Interviewer: The target is a sulfur carrier protein from Actinomycetota, with this sequence: MLEVVLNGEVVTIEAPTSISKLVDELKAPTNGVAVAVNREIVPRSKWDTFFLSDQDAIEVVTIFQGG

The starting minibinder is: GPVIKEKVTIRITNEDGDTITLSNKDGNDVISEDDLEDAIYDIFTGNKLTVEIEKEDGSTTTLSFEFFTFSGKPTRTNRKAWIIKEIVKAAIAQ

A model of the two together, with the target as the first chain:
Amino acid sequence: MLEVVLNGEVVTIEAPTSISKLVDELKAPTNGVAVAVNREIVPRSKWDTFFLSDQDAIEVVTIFQGG
Amino acid sequence: GPVIKEKVTIRITNEDGDTITLSNKDGNDVISEDDLEDAIYDIFTGNKLTVEIEKEDGSTTTLSFEFFTFSGKPTRTNRKAWIIKEIVKAAIAQ
Repeated sequence: MLEVVLNGEVVTIEAPTSISKLVDELKAPTNGVAVAVNREIVPRSKWDTFFLSDQDAIEVVTIFQGG
Repeated sequence: GPVIKEKVTIRITNEDGDTITLSNKDGNDVISEDDLEDAIYDIFTGNKLTVEIEKEDGSTTTLSFEFFTFSGKPTRTNRKAWIIKEIVKAAIAQ
């Protein structure tokens, strides 16, 4: 089990967990979602192979543009 | 670091309707990423943030951000480097 901080919420998740698995479990949309780990954006192309570590700070955010 | 030299007014609004305004329309100043980070840190109290960017010609672009959690409860976070890059991108876009 890993302890991580997701958007300021301390959560316990399985080990191993990739970013892809996390996004799926959060039910986040597949479009308009950005993920950062420890203040660095992880591009979608790396989500399947980026595995989270204990105490990682993760942010998962939708971004919509209007105007 | 990157700065916004284009003449814009940026309004950052939290879920409570509180707004911080940054503008370089009236002076020689630029808007830096640090200025944006400071404003977001000061105002962000929930899990949603709205940013309105008004350009010199009066056109506006609005960015809406929502942060995901398992609990679904609002969370406070003070380190939002990626949304700052999206704000800068929108402010300098033609």

Designer: Every structure and change in binding discussed here is computed, not measured.

Interviewer: What does Phe67Ala/Ser71Lys do to the binder?

Designer: It is expected to reduce affinity sharply, and no reliable complex emerges. In the starting design, Phe67 on strand 4 rests against target Asn7 and Val61, while Ser71, in the following loop, hydrogen-bonds to target Glu9. Losing either the ring or the hydroxyl could be responsible.

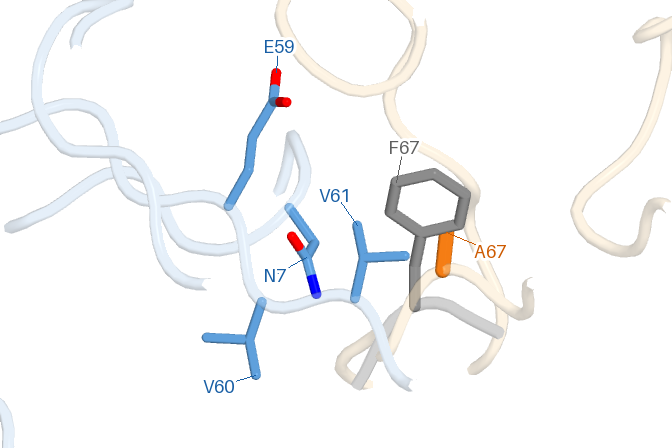
Phe67Ala near target Asn7 and Val61, with the old side chain gray, the new one orange and target residues blue. In every panel, a dashed line is a polar contact in that particular model; the text counts only contacts that most of the models share.

Interviewer: And Arg79His/Trp82Phe, on helix 2?

Designer: Predicted binding is stronger. Arg79 sits near another positive charge, target Arg39, and histidine probably eases that repulsion. Trp82 touches target Ala34, Ile41 and Val61; the smaller phenylalanine keeps these and adds Val35, Ala36, Glu59 and Ile63. Either replacement may contribute, and both enter the running best.

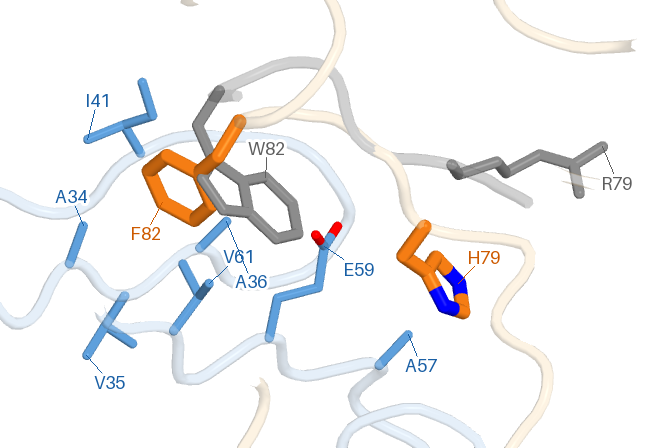
Arg79His/Trp82Phe with target Ala34, Ile41, Glu59 and Val61.

Interviewer: How does Phe70Trp/Thr77Gln compare with that?

Designer: It is predicted to impair binding severely, leaving no trustworthy pose. The binder's loop residue Phe70 lies against target Leu6, Val11, Leu22, Glu25 and Leu26, whereas Thr77 only grazes the target. Tryptophan may be too bulky for that largely hydrophobic patch, though it isn't tested alone.

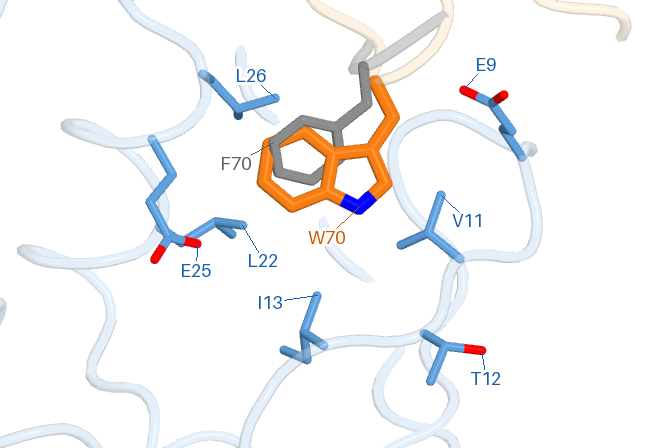
Phe70Trp near target Val11, Leu22 and Leu26.

Interviewer: What about Glu66Gln/Phe70Lys?

Designer: That is expected to hurt. Gln66 preserves the backbone pairing with target Thr62. Lys70 keeps a backbone hydrogen bond to target Glu9, but of the hydrophobic patch it touches only Val11, so lost packing is the likelier cause.

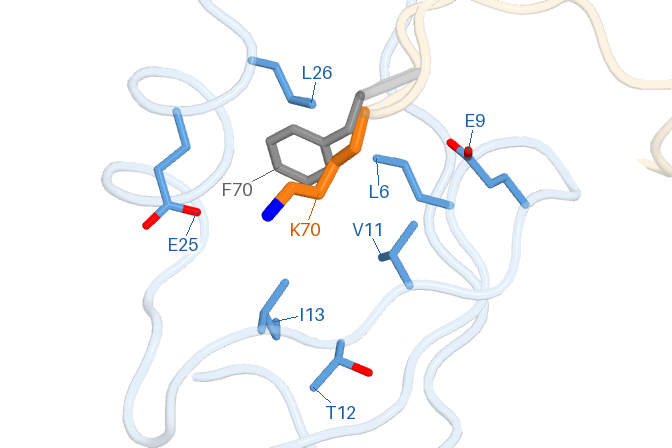
Phe70Lys near target Leu6, Val11 and Leu26.

Interviewer: Suppose the loop carries Thr69Ser/Phe70Pro.

Designer: Predicted binding is weaker. Ser69 hydrogen-bonds to target Glu9, which threonine simply leans on. Pro70, however, has no amide hydrogen and loses its backbone bond to that glutamate. It also reaches only Leu6 of the target's hydrophobic patch.

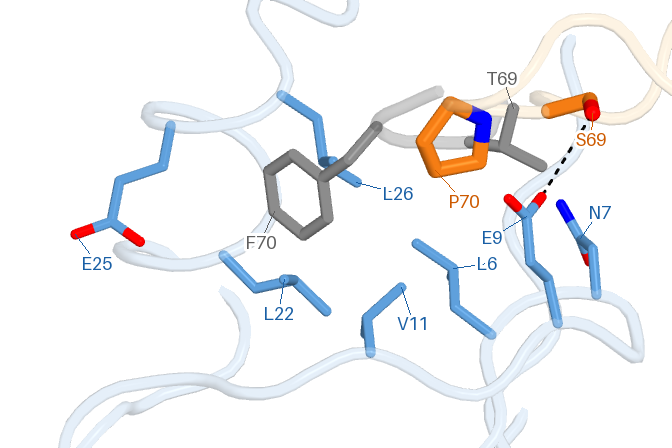
Thr69Ser/Phe70Pro near target Leu6, Glu9 and Leu26.

Interviewer: And Phe68Pro/Phe70Lys?

Designer: The pair is expected to reduce affinity greatly, with no dependable placement of the binder. Its Phe68 makes backbone hydrogen bonds to target Asn7 and Val60 and contacts Ala28, Pro29 and Thr62. Proline could disrupt that bonding, and the loop loses both aromatic rings at once.

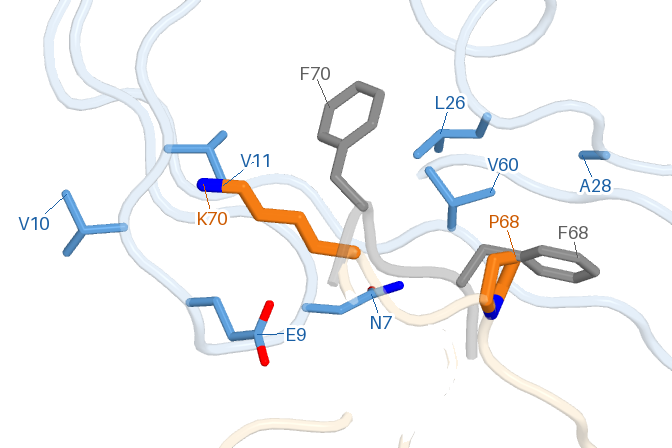
Phe68Pro/Phe70Lys near target Asn7, Val11 and Val60.

Interviewer: What happens with Glu66Gln/Asn78Arg?

Designer: It is predicted to improve binding greatly, and becomes the running best. The local contacts don't explain why: Gln66 still pairs with target Thr62, and Arg78 on helix 2 just brushes target Arg39, as asparagine does. Elsewhere, binder Leu63 gains target Ile63 and binder Phe67 gains target Glu59, while binder Phe68 trades target Ala28, Pro29 and Val60 for Leu26.

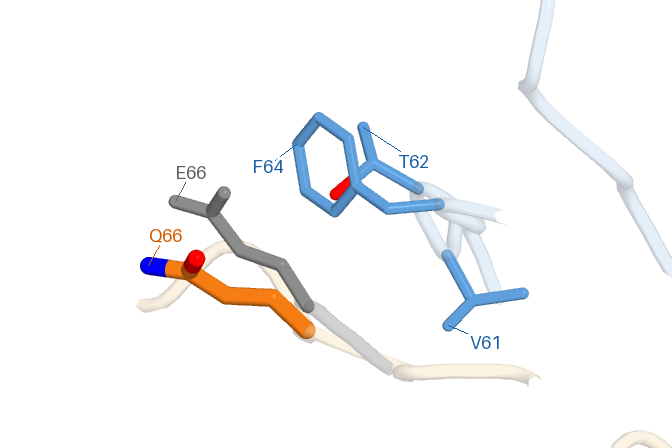
Glu66Gln beside target Val61, Thr62 and Phe64.

Interviewer: From there, what does Glu37His/Ser64Ala do?

Designer: Predicted binding is much weaker. Glu37 on the binder's helix 1 forms a salt bridge with target Arg39, while histidine finds no lasting partner. Ala64 stays backbone-paired with target Phe64 but no longer packs against it. I suspect the missing charge pair, though the effects aren't separated.

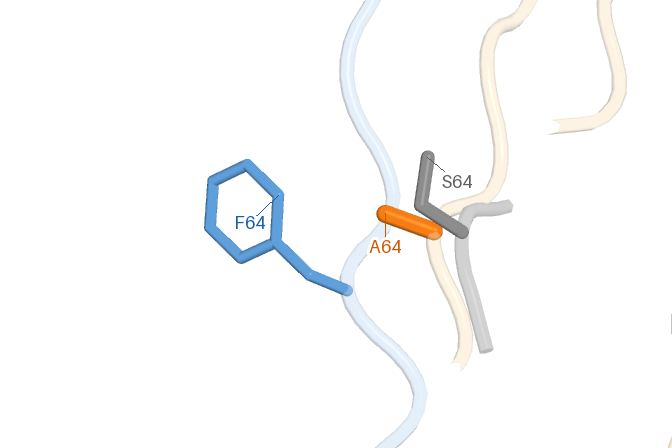
Ser64Ala beside target Phe64.

Interviewer: How does Phe70His/Glu86Ile fare?

Designer: It is expected to hurt badly. The smaller, more polar His70 keeps target Val11 but gives up Leu6 and Leu26. On helix 2, Glu86 rests on target Ile41, whereas isoleucine scarcely reaches target Ile63. Binder Glu37 also loses its salt bridge, so several losses may add up.

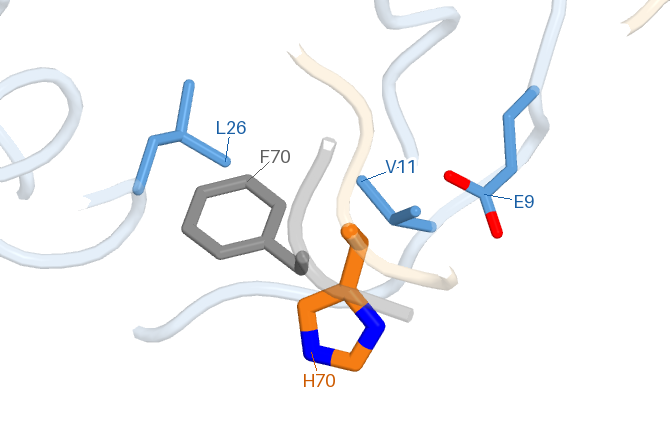
Phe70His near target Glu9, Val11 and Leu26, with the old binder laid onto the new pose.

Interviewer: And Thr62Asn/Ile83Met?

Designer: The mutant is predicted to impair binding. Asn62 maintains strand 4's backbone bond to target Gly66. In the running best, Ile83 on helix 2 covers target Ala34, Val35, Ala36, Ile41, Glu59 and Val61. Methionine misses Ile41, suggesting that branched isoleucine fits this surface better.

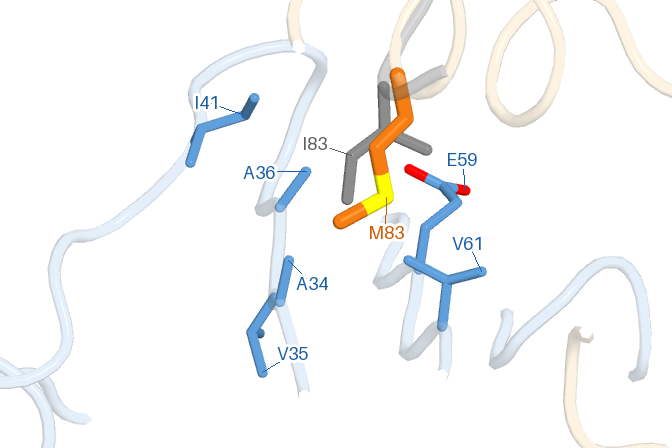
Ile83Met against target Ala34, Ala36, Ile41 and Val61.

Interviewer: What about Phe68His/Phe82Val?

Designer: Those replacements are expected to reduce affinity. His68 leaves target Leu26 but gains contacts, including hydrogen bonds to target Val60 and Thr62. Position 82 now lies against target Arg39 with either side chain. The binder's Glu37 salt bridge and Thr69 hydrogen bond both disappear, which may outweigh the gains.

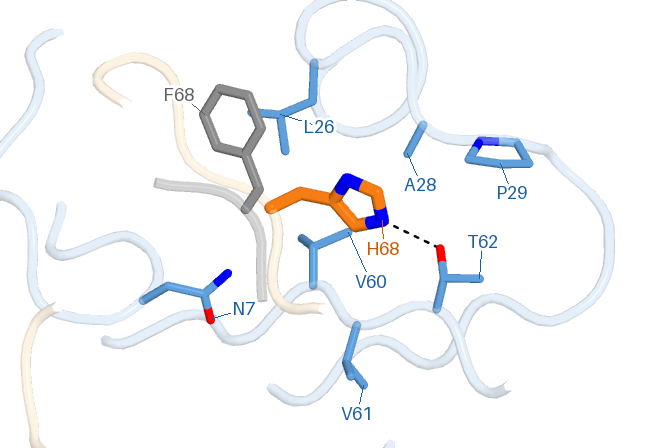
Phe68His near target Leu26, Val60 and Thr62.

Interviewer: What is the prediction for His79Asp/Ile87Met?

Designer: It is expected to enhance affinity. His79 merely lies against target Arg39, while aspartate forms a salt bridge with it, despite the like charge of target Glu59 nearby. Further along helix 2, Ile87 touches only target Ile63; the longer methionine also reaches Ala34 and Ile41. Both look useful, and this is the new running best.

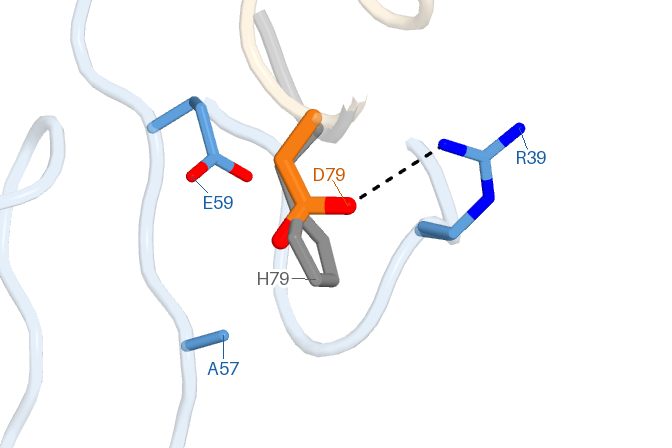
His79Asp near target Arg39, Ala57 and Glu59.

Interviewer: Then what about Asp79Glu/Glu86Lys?

Designer: Predicted binding is weaker. Glu79 has the same charge as aspartate yet loses the bridge to target Arg39, so length seems to matter. Binder Arg78 also loses a backbone hydrogen bond to that arginine. Lys86 still contacts target Ile41, though its reversed charge could contribute.

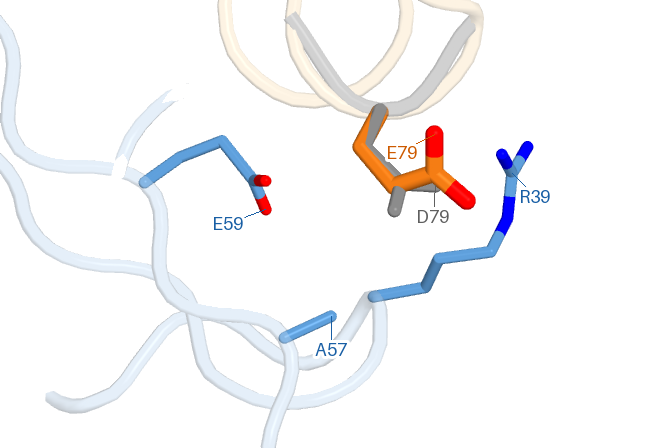
Asp79Glu near target Arg39 and Glu59.

Interviewer: And Ser64Arg/Phe70Met?

Designer: Predicted binding is essentially unchanged, so the running best stays. Arg64 retains the backbone pairing with target Phe64. Met70 keeps target Val11 and the Glu9 backbone bond but loses Leu6 and Leu26, much as lysine and histidine do. Contacts don't explain the different outcome; methionine's hydrophobicity may suffice, or Arg64 may compensate.

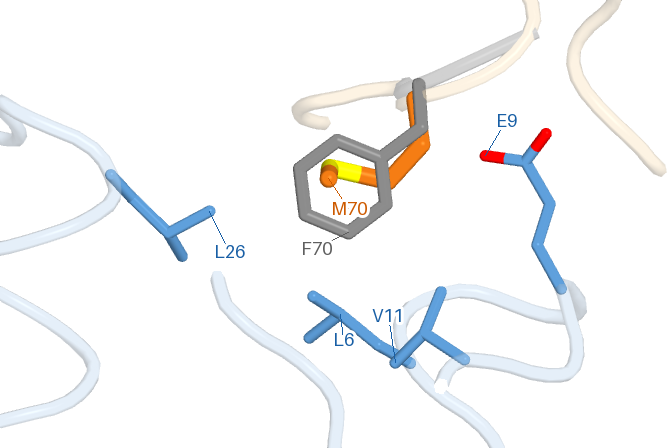
Phe70Met near target Leu6, Val11 and Leu26.

Interviewer: How about Phe70Pro/Glu86Ser?

Designer: This is predicted to impair binding markedly. Pro70 touches target Leu6, Glu9 and Val11, but lacks the Leu26 contact and the backbone bond to Glu9. The short Ser86 loses target Ile41, so both the loop and the helix give up contacts.

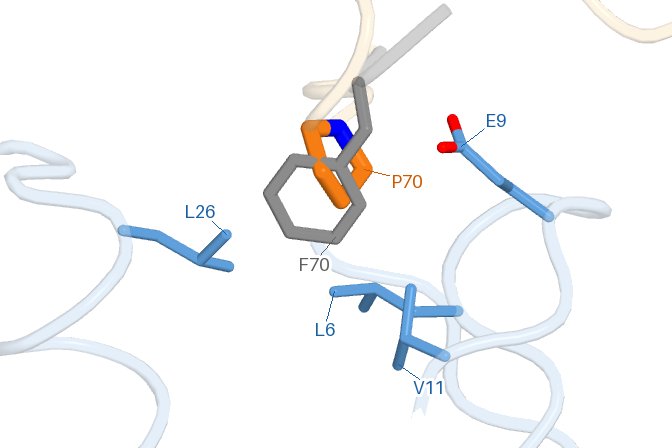
Phe70Pro near target Leu6, Glu9 and Val11.

Interviewer: What does Leu63Ile/Ile83Tyr do?

Designer: Predicted binding is far weaker. Leu63 on strand 4 sits against target Ile63 and Gln65, which isoleucine hardly reaches. Tyr83 gains target Ile63 but loses Ala34, Val35 and Glu59. The binder also loses the Glu37 salt bridge and two hydrogen bonds to target Glu9, perhaps because the bulky ring shifts its seating.

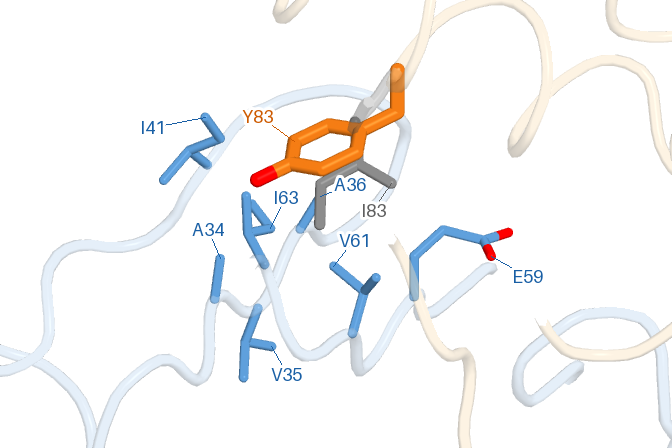
Ile83Tyr near target Ala36, Ile41, Val61 and Ile63.

Interviewer: And Thr60Tyr/Gln66Ser, on strand 4?

Designer: Affinity is expected to stay about the same, and neither replacement is kept. Binder position 60 only skims the target near Gly67 with either residue. Ser66 pairs with target Thr62 just as glutamine does, through backbone atoms that both share.

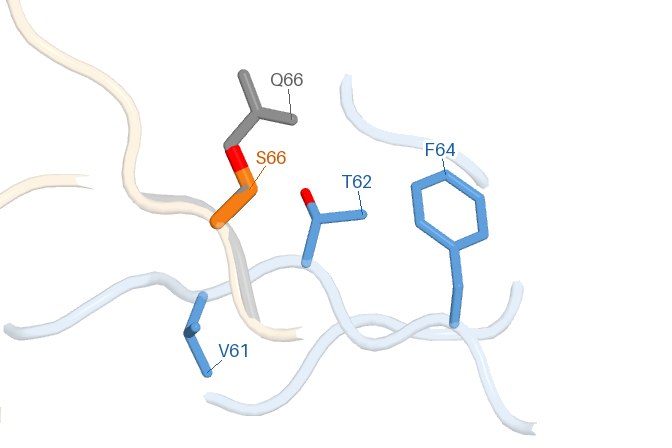
Gln66Ser beside target Val61, Thr62 and Phe64.

Interviewer: What about Thr61Val/Phe82Leu?

Designer: It is expected to hurt considerably. Val61 contacts target Gln65 as threonine does. Leu82 keeps target Arg39 but loses Glu40, and binder Phe67 loses target Glu59. A flat ring may suit that surface better, but these modest changes don't fully explain so large an effect.

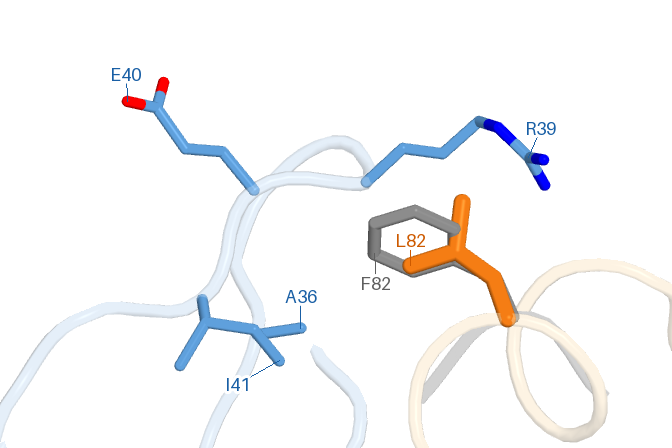
Phe82Leu near target Arg39, Glu40 and Ile41.

Interviewer: Which design comes out best overall?

Designer: The one carrying Glu66Gln/Asn78Arg/Arg79Asp/Trp82Phe/Ile87Met. Its modelled interface is confident, and predicted binding is much stronger than at the start. Its sequence is: GPVIKEKVTIRITNEDGDTITLSNKDGNDVISEDDLEDAIYDIFTGNKLTVEIEKEDGSTTTLSFQFFTFSGKPTRTRDKAFIIKEMVKAAIAQ

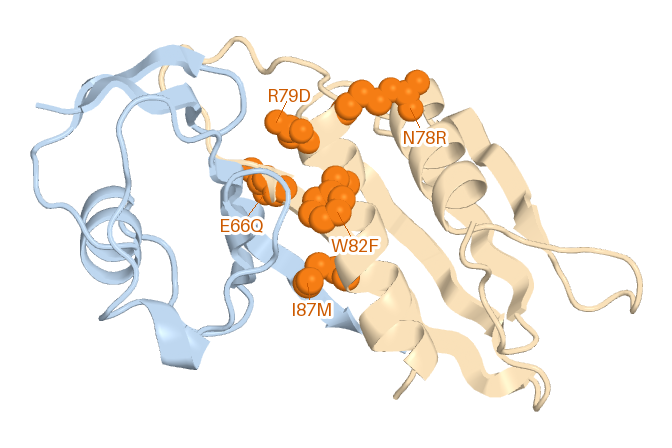
The final complex, with the target pale blue, the binder pale orange and side chains that differ from the start as orange spheres.

Interviewer: So what does this target want from a binder?

Designer: The predictions favor a strand whose backbone, at binder positions 62, 64 and 66, pairs with target Gly66, Phe64 and Thr62. Side chains at 64 and 66 appear to have some freedom. Next come aromatic rings at binder 67, 68 and 70, the last covering target Leu6, Val11 and Leu26, where methionine may also serve. Hydrogen bonds to target Asn7 and Glu9 secure that loop.

On helix 2, they favor Ile83 and Met87 over the hydrophobic surface around target Ala34 and Ile41, with Phe82 and Glu86 alongside. Target Arg39 is best met by two acids, binder Glu37 and the short Asp79. Binder Arg78 belongs to the largest predicted gain, though its role is unclear.

Since replacements come in pairs, the cautions are inferences: avoid proline in the loop, polar residues or tryptophan at binder position 70, a bulky ring at 83, smaller side chains at 67 or 82, and losing either acid that faces target Arg39.